Mutating an antibody Fv against a LytTR family domain

A lone tryptophan, set in a helix near the C-terminus, marked one edge of the binding site on the target, a LytTR family DNA-binding domain-containing protein from Bacteroidota. All structures here were modelled, and every effect on binding is a prediction rather than a measurement.

Target sequence: MSTFIYYAFTIAHLVLKDGEQIRVGLTMDELEEKLDPDDFFRVNRQHIIHVGSINSIQQYSSNKLRVVLKREPGREVVVSREKVPLFKQWLDK

Starting Fv: VH: QVQLQESGPGLVKPSETLSLTCSVSGGIIRVYRYTWIRQPPGKGLEWVGYIDADGDASYNPSLKSRITISVAPSKNHFSLELTSMTAADTAVYYCARMSIDYVEDGTYWGQGTLVTVSS VL: DIVMTQSPVSLPVTPGEPASISCNSSQSLLDPFGTNYLDWYLQKPGQSPKLMIYLASKRDFGVPDRFSGSGSGTDFTLKISRVEAEDVGVYYCMQSLEDPHTFGPGTRVDIK

The predicted pose of the binder on its target:
Amino acid sequence: MSTFIYYAFTIAHLVLKDGEQIRVGLTMDELEEKLDPDDFFRVNRQHIIHVGSINSIQQYSSNKLRVVLKREPGREVVVSREKVPLFKQWLDK
Amino acid sequence: QVQLQESGPGLVKPSETLSLTCSVSGGIIRVYRYTWIRQPPGKGLEWVGYIDADGDASYNPSLKSRITISVAPSKNHFSLELTSMTAADTAVYYCARMSIDYVEDGTYWGQGTLVTVSS
Amino acid sequence: DIVMTQSPVSLPVTPGEPASISCNSSQSLLDPFGTNYLDWYLQKPGQSPKLMIYLASKRDFGVPDRFSGSGSGTDFTLKISRVEAEDVGVYYCMQSLEDPHTFGPGTRVDIK
């Protein structure tokens, strides 16, 4: 399932696996709380990703990771330093 | 260290279905693509397809109508079914766990199993 | 599909001498952030393929530093600075930028 959520223009946008985008009337915090944590991970303030959206994971800096998304590989999706240990644990499920 | 082991019949009759299973020590983990690759005798490697832990699969278009790849995370297995076998499908079939995490690579291959299509 | 080609088809080598293998792709393997999705595998006689180099230039765990990868976009090279007897086998490049993943036809490295 190549799905992710991003926040832009004061609202959350759900990107579906076919590329369709749906504006969502929930905050990113509310979405993080409601989405299944086994399948979704909030990588930073502006992005929640589904595990199936990941094409690859690469070093971004000594303390950060870059997630390359299957559908939008040019989008800058960076796992914050504080989240990296939790992200790795989440991937190892 | 992860180990992968192919199992299934070594001989398949023409027009029948090949069914192979790969057991994966260490389990089925989301960061990996559980992959089938084949190699006809004396020839190069051909990517057959993969499945991830969530059951999302991707197939080689040259075989797509004949392939089914499945995953059973609770049993630490993934499998390949290839229908309508012909002599052209005779090959060593490998299973592999391929990493999407290029910070720490974890790619491993099984030993391979020869499948011969013969009357 | 991205077509991968390799040269030479066969490469006889003398132990202790350098060896070089080329790989070409029909499309760029470079992502928007400068990463090349090109891997090198070695298949020794009677064995499964083993990953040697990933992302064009990174050695897998346990791969000797006499192996190096270089190149970008559509042109890639694997070099062995001093060939040893254990290095014989068939070397395959593979792209993982797009599905289906595709292999080169292989380069056979043999001792003269």

HC and LC denote the antibody's heavy and light chains, numbered sequentially along each chain. Each mutant was built on and compared with the template, the best design up to that point.

LC Thr35Val replaced a CDR-L1 threonine that hydrogen-bonded to and packed against target Gln58. Predicted affinity for the target worsened. No reliable pose emerged; losing the hydroxyl may have mattered in this setting.

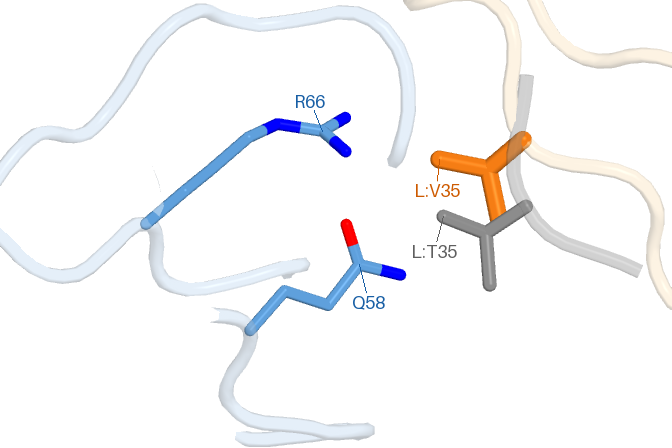
LC Thr35Val near target Gln58 and Arg66, with the old side chain gray, the new one orange and target residues blue. In every panel, a dashed line is a polar contact in that particular model; the text counts only contacts that most of the models share.

HC Arg30Tyr changed a CDR-H1 arginine that hydrogen-bonded to the backbone of target Asp38 and Trp90 and lay against Val51, Trp90 and Lys93. The modelled interaction lost strength against the template. Its pose was uncertain, but a rigid ring probably could not reproduce arginine's reach and multiple hydrogen-bond donors.

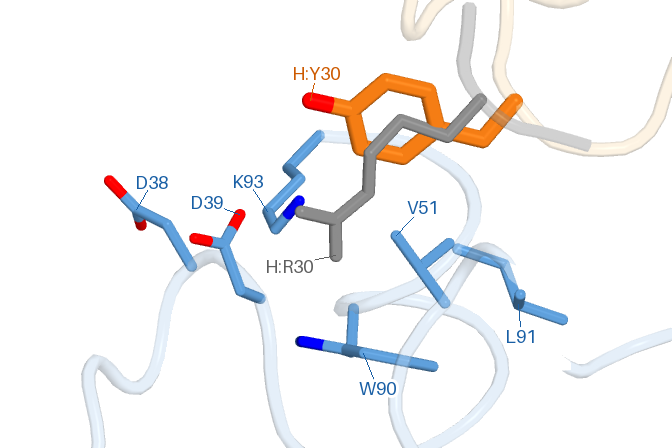
HC Arg30Tyr with target Asp38, Val51, Trp90 and Lys93.

LC Asp31Lys reversed the charge of a residue that only grazed target Gln58 and Val68. It seemed from the prediction that this mutant bound less strongly than the template. It could not be placed with confidence, though repulsion from nearby target Arg66 is a possible cause.

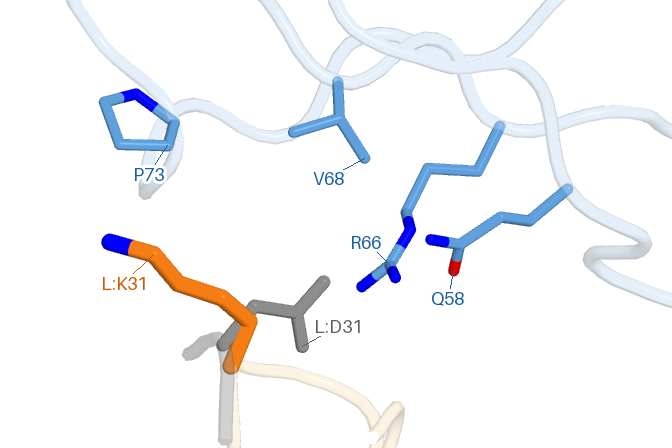
LC Asp31Lys laid onto the template's pose, with target Gln58, Arg66, Val68 and Pro73.

HC Glu104Asp shortened a CDR-H3 side chain that scarcely reached target Lys88. Carrying it, the antibody was predicted to bind better, and it became the template. Asp104 formed a salt bridge with Lys88, although HC Asp56 lost a hydrogen bond to the backbone of target Met1. The shorter acid probably held its charge in a better position.

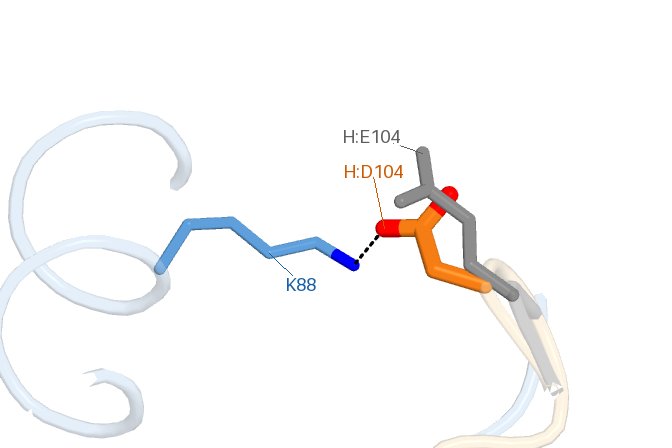
HC Glu104Asp with target Lys88.

HC Val31Lys altered a residue in faint contact with target Leu91. Computed affinity improved, and the mutation was carried forward. Lys31 packed against Leu91, made a backbone hydrogen bond with it and formed a salt bridge with target Asp92. Lysine seemed to suit both neighbours, offering hydrocarbon to one and charge to the other.

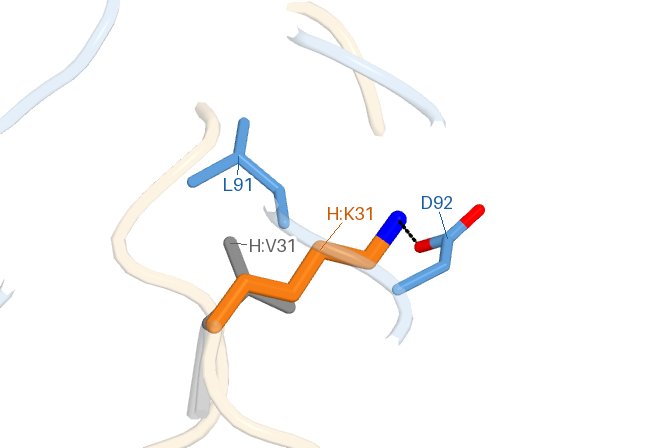
HC Val31Lys with target Leu91 and Asp92.

HC Asp54Leu replaced a CDR-H2 acid lying close to the like charge of target Asp39. The predicted interaction gained strength, making this the new template. Leu54 rested on target Val51, and LC Tyr37 picked up packing against target Ser56. Trading repulsion for a hydrophobic contact was the likely benefit.

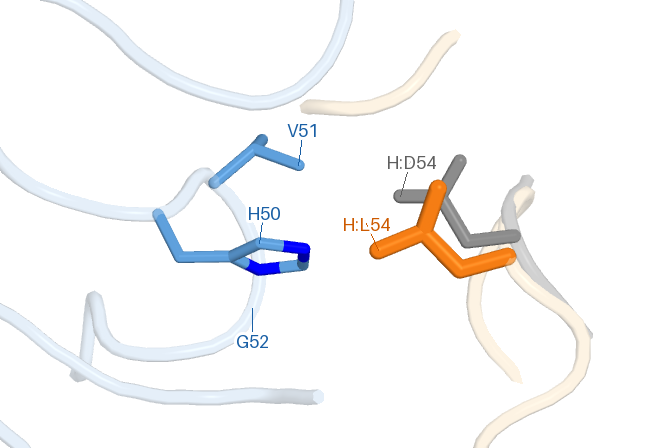
HC Asp54Leu with target His50, Val51 and Gly52.

HC Arg33Leu/LC Pro32Ile changed an arginine that hydrogen-bonded to the side chain and backbone of target Asn55, near the like charge of Lys70, and a proline that lay on target Pro73 and Gly74. The mutant appeared in the model to bind less strongly than the template. Leu33 made no lasting contact, and Ile32 kept only Gly74. Either loss could have been responsible.

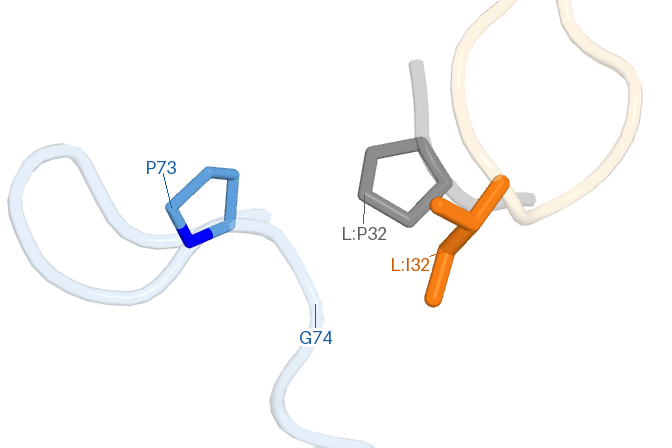
LC Pro32Ile with target Pro73 and Gly74.

HC Tyr102Gln/LC Thr35Gly removed a ring that packed against target Ser56 and the threonine that engaged target Gln58. With both mutations, the antibody was expected to bind far worse than the template. Gln102 kept the tyrosine's backbone hydrogen bond to target Ile57 but not its packing, while Gly35 had no stable contact. Stripping two side chains from the same target strand probably outweighed the contacts gained elsewhere, though their shares could not be separated.

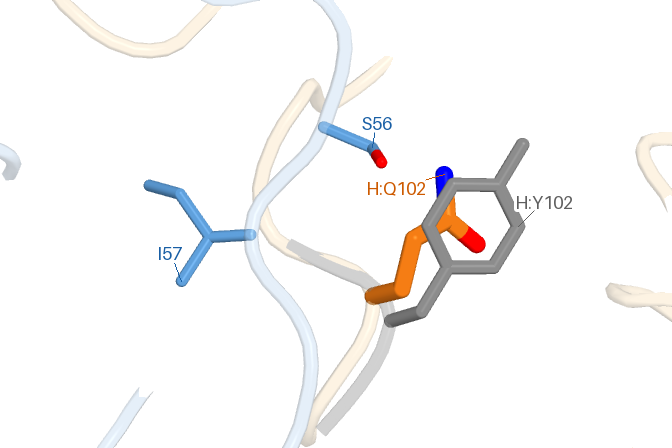
HC Tyr102Gln with target Ser56 and Ile57.

HC Ile100Pro altered a CDR-H3 residue that packed against target Ile54 and Ile57 and paired with the Ile57 backbone. Predicted affinity worsened. The backbone bond survived, but the side-chain packing disappeared, as did a salt bridge from HC Asp101 to target Lys88. Proline probably fitted this hydrophobic spot poorly and may have shifted the loop.

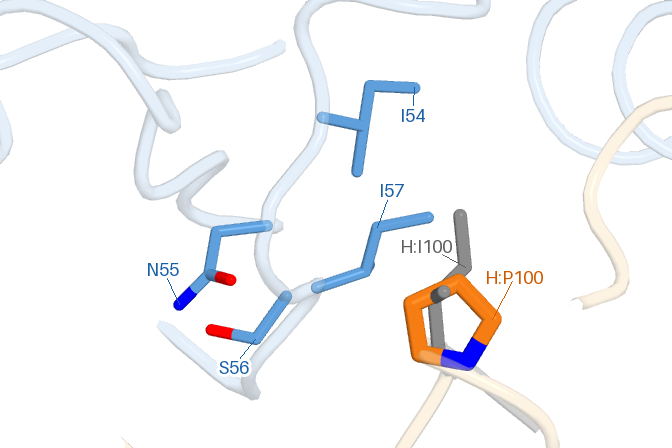
HC Ile100Pro with target Ile54, Asn55, Ser56 and Ile57.

LC Phe33Met exchanged a ring lying across target Arg66, Val68 and Gly74 for a flexible chain. The computed interaction roughly kept the strength of the template, which stayed in place. Met33 touched only Arg66, and the contacts did not explain why so little changed.

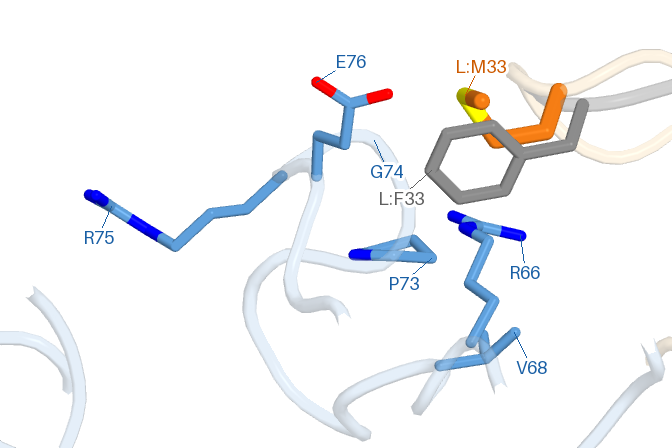
LC Phe33Met with target Arg66, Val68 and Gly74.

LC Phe33Trp/Thr35Val enlarged that same ring and removed the hydroxyl bonded to target Gln58. It seemed from the prediction that this mutant bound more strongly, and it became the template. Trp33 spread over target Arg66, Gly74, Arg75 and Glu76 and hydrogen-bonded to the Pro73 backbone. Val35 still packed against Gln58, now joined by HC Tyr102. Since Thr35Val alone had fared worse on an earlier template, the indole was the likelier source of the gain, but it was never tested alone.

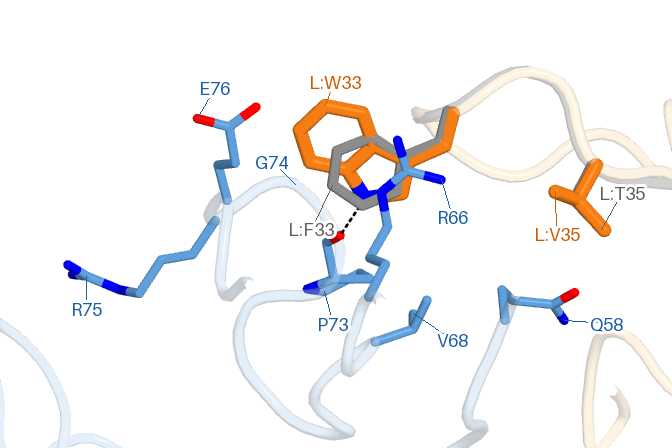
LC Phe33Trp/Thr35Val with target Gln58, Arg66 and the Pro73 to Glu76 stretch.

HC Asp104Tyr replaced the acid paired with target Lys88. Carrying it, the antibody was predicted to bind far worse than the template. Tyr104 found no consistent partner, HC Tyr102 lost its backbone bond to target Ile57, and HC Arg33 rearranged its hydrogen bonds. Beyond removing a salt bridge, the bulky ring apparently disturbed the seating of CDR-H3.

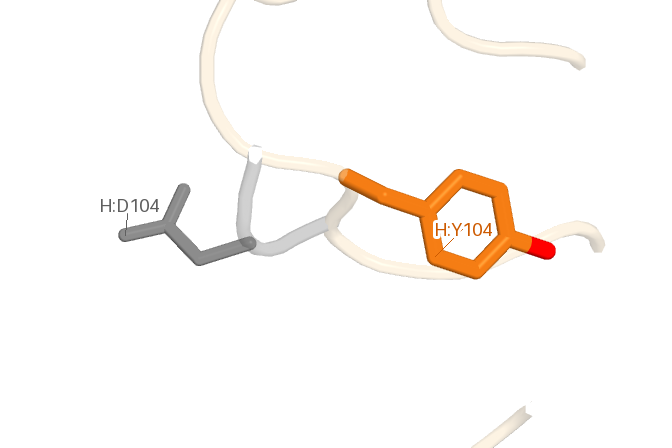
HC Asp104Tyr, with the template laid onto the mutant's pose and no target residue near enough to draw.

HC Arg33Tyr changed only the arginine bonded to target Asn55. Modelled affinity worsened. Like leucine before it, tyrosine made no stable contact, suggesting that arginine's hydrogen bonds were worth more than relief from the neighbouring charge of target Lys70.

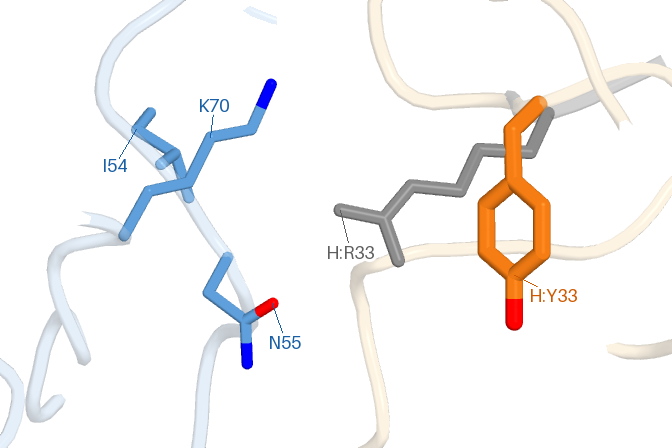
HC Arg33Tyr with target Ile54, Asn55 and Lys70.

HC Ile100Trp put a much larger side chain where isoleucine met target Ile54 and Ile57. The predicted interaction lost strength against the template. Trp100 kept those contacts and added target Ser56 and Leu91, but HC Tyr102, Val103 and Asp104 lost contacts with target Gln58, Gln59 and Lys88, respectively. The extra bulk probably displaced the rest of the loop.

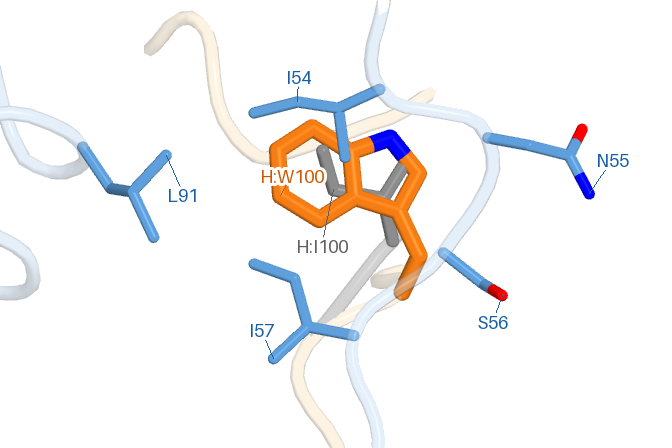
HC Ile100Trp with target Ile54, Ser56, Ile57 and Leu91.

HC Ile29Tyr altered a residue resting against target Asp92. In the model, the mutant seemed to bind about as strongly as the template and was not carried forward. Tyr29 leaned on target Lys93 instead, while HC Arg30 lost its packing on target Trp90. This edge position apparently traded one contact for another.

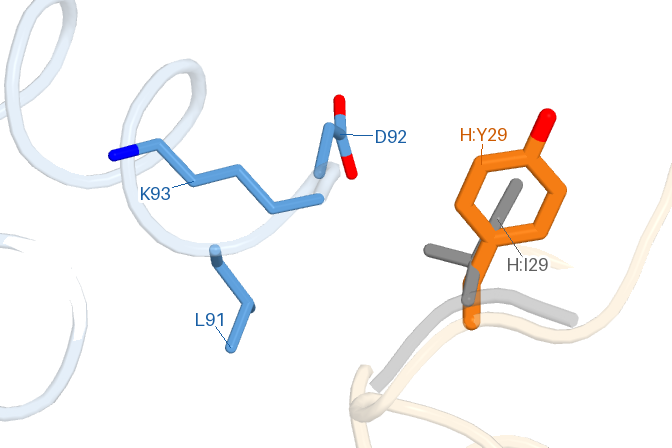
HC Ile29Tyr with target Leu91, Asp92 and Lys93.

LC Pro32Gln/Trp33Glu made polar the two residues that together covered target Arg66 and the loop from Pro73 to Glu76. With this pair, the antibody was expected to bind far worse than the template. Gln32 kept only Gly74, and Glu33 only packed against Arg66, without a salt bridge. Because methionine had been tolerated with similarly sparse contact, lost coverage may not be the whole reason; an acid near target Glu76 or loss of the proline's rigidity could also have contributed.

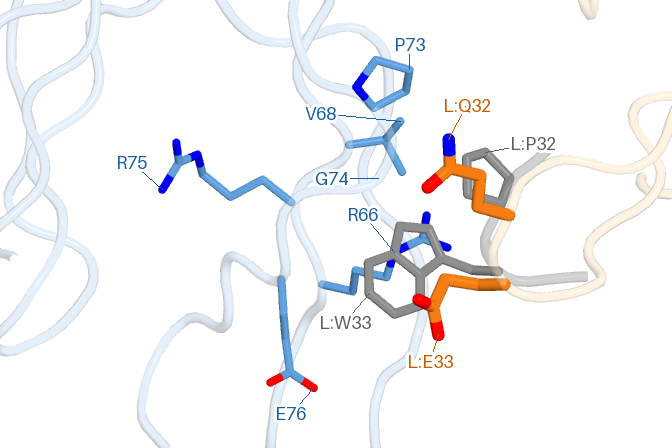
LC Pro32Gln/Trp33Glu with target Arg66, Val68 and the Pro73 to Glu76 stretch.

The best design overall combined HC Val31Lys/Asp54Leu/Glu104Asp with LC Phe33Trp/Thr35Val. It was predicted to bind far better than the starting Fv, with a confidently modelled interface.

Final Fv: VH: QVQLQESGPGLVKPSETLSLTCSVSGGIIRKYRYTWIRQPPGKGLEWVGYIDALGDASYNPSLKSRITISVAPSKNHFSLELTSMTAADTAVYYCARMSIDYVDDGTYWGQGTLVTVSS VL: DIVMTQSPVSLPVTPGEPASISCNSSQSLLDPWGVNYLDWYLQKPGQSPKLMIYLASKRDFGVPDRFSGSGSGTDFTLKISRVEAEDVGVYYCMQSLEDPHTFGPGTRVDIK

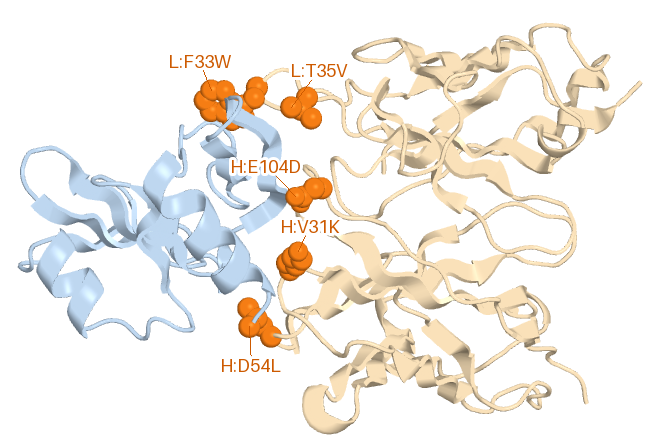
The final complex, with the target pale blue, the antibody pale orange and side chains that differ from the start as orange spheres.

Against this target, the predictions favored CDR-H3 paired with the backbone of target Ile57, with a moderately sized hydrophobic side chain at HC position 100 and, less certainly, a ring at 102. Around that core, they favored a short acid at HC 104 for target Lys88, lysine at HC 31 for target Leu91 and Asp92, and leucine at HC 54 for target Val51. Arginines were preferred at HC 30 and 33, where they hydrogen-bonded to the target's Asp38 and Trp90 backbone and to Asn55. On the light chain, they favored Pro32 and a broad ring at 33 over the target's Pro73 to Glu76 loop, with Val35 supported only alongside Trp33. They disfavored an acid near target Asp39, lysine at LC 31, polar replacement of LC 32 and 33 together, proline at HC 100, and large rings at HC 100 or 104.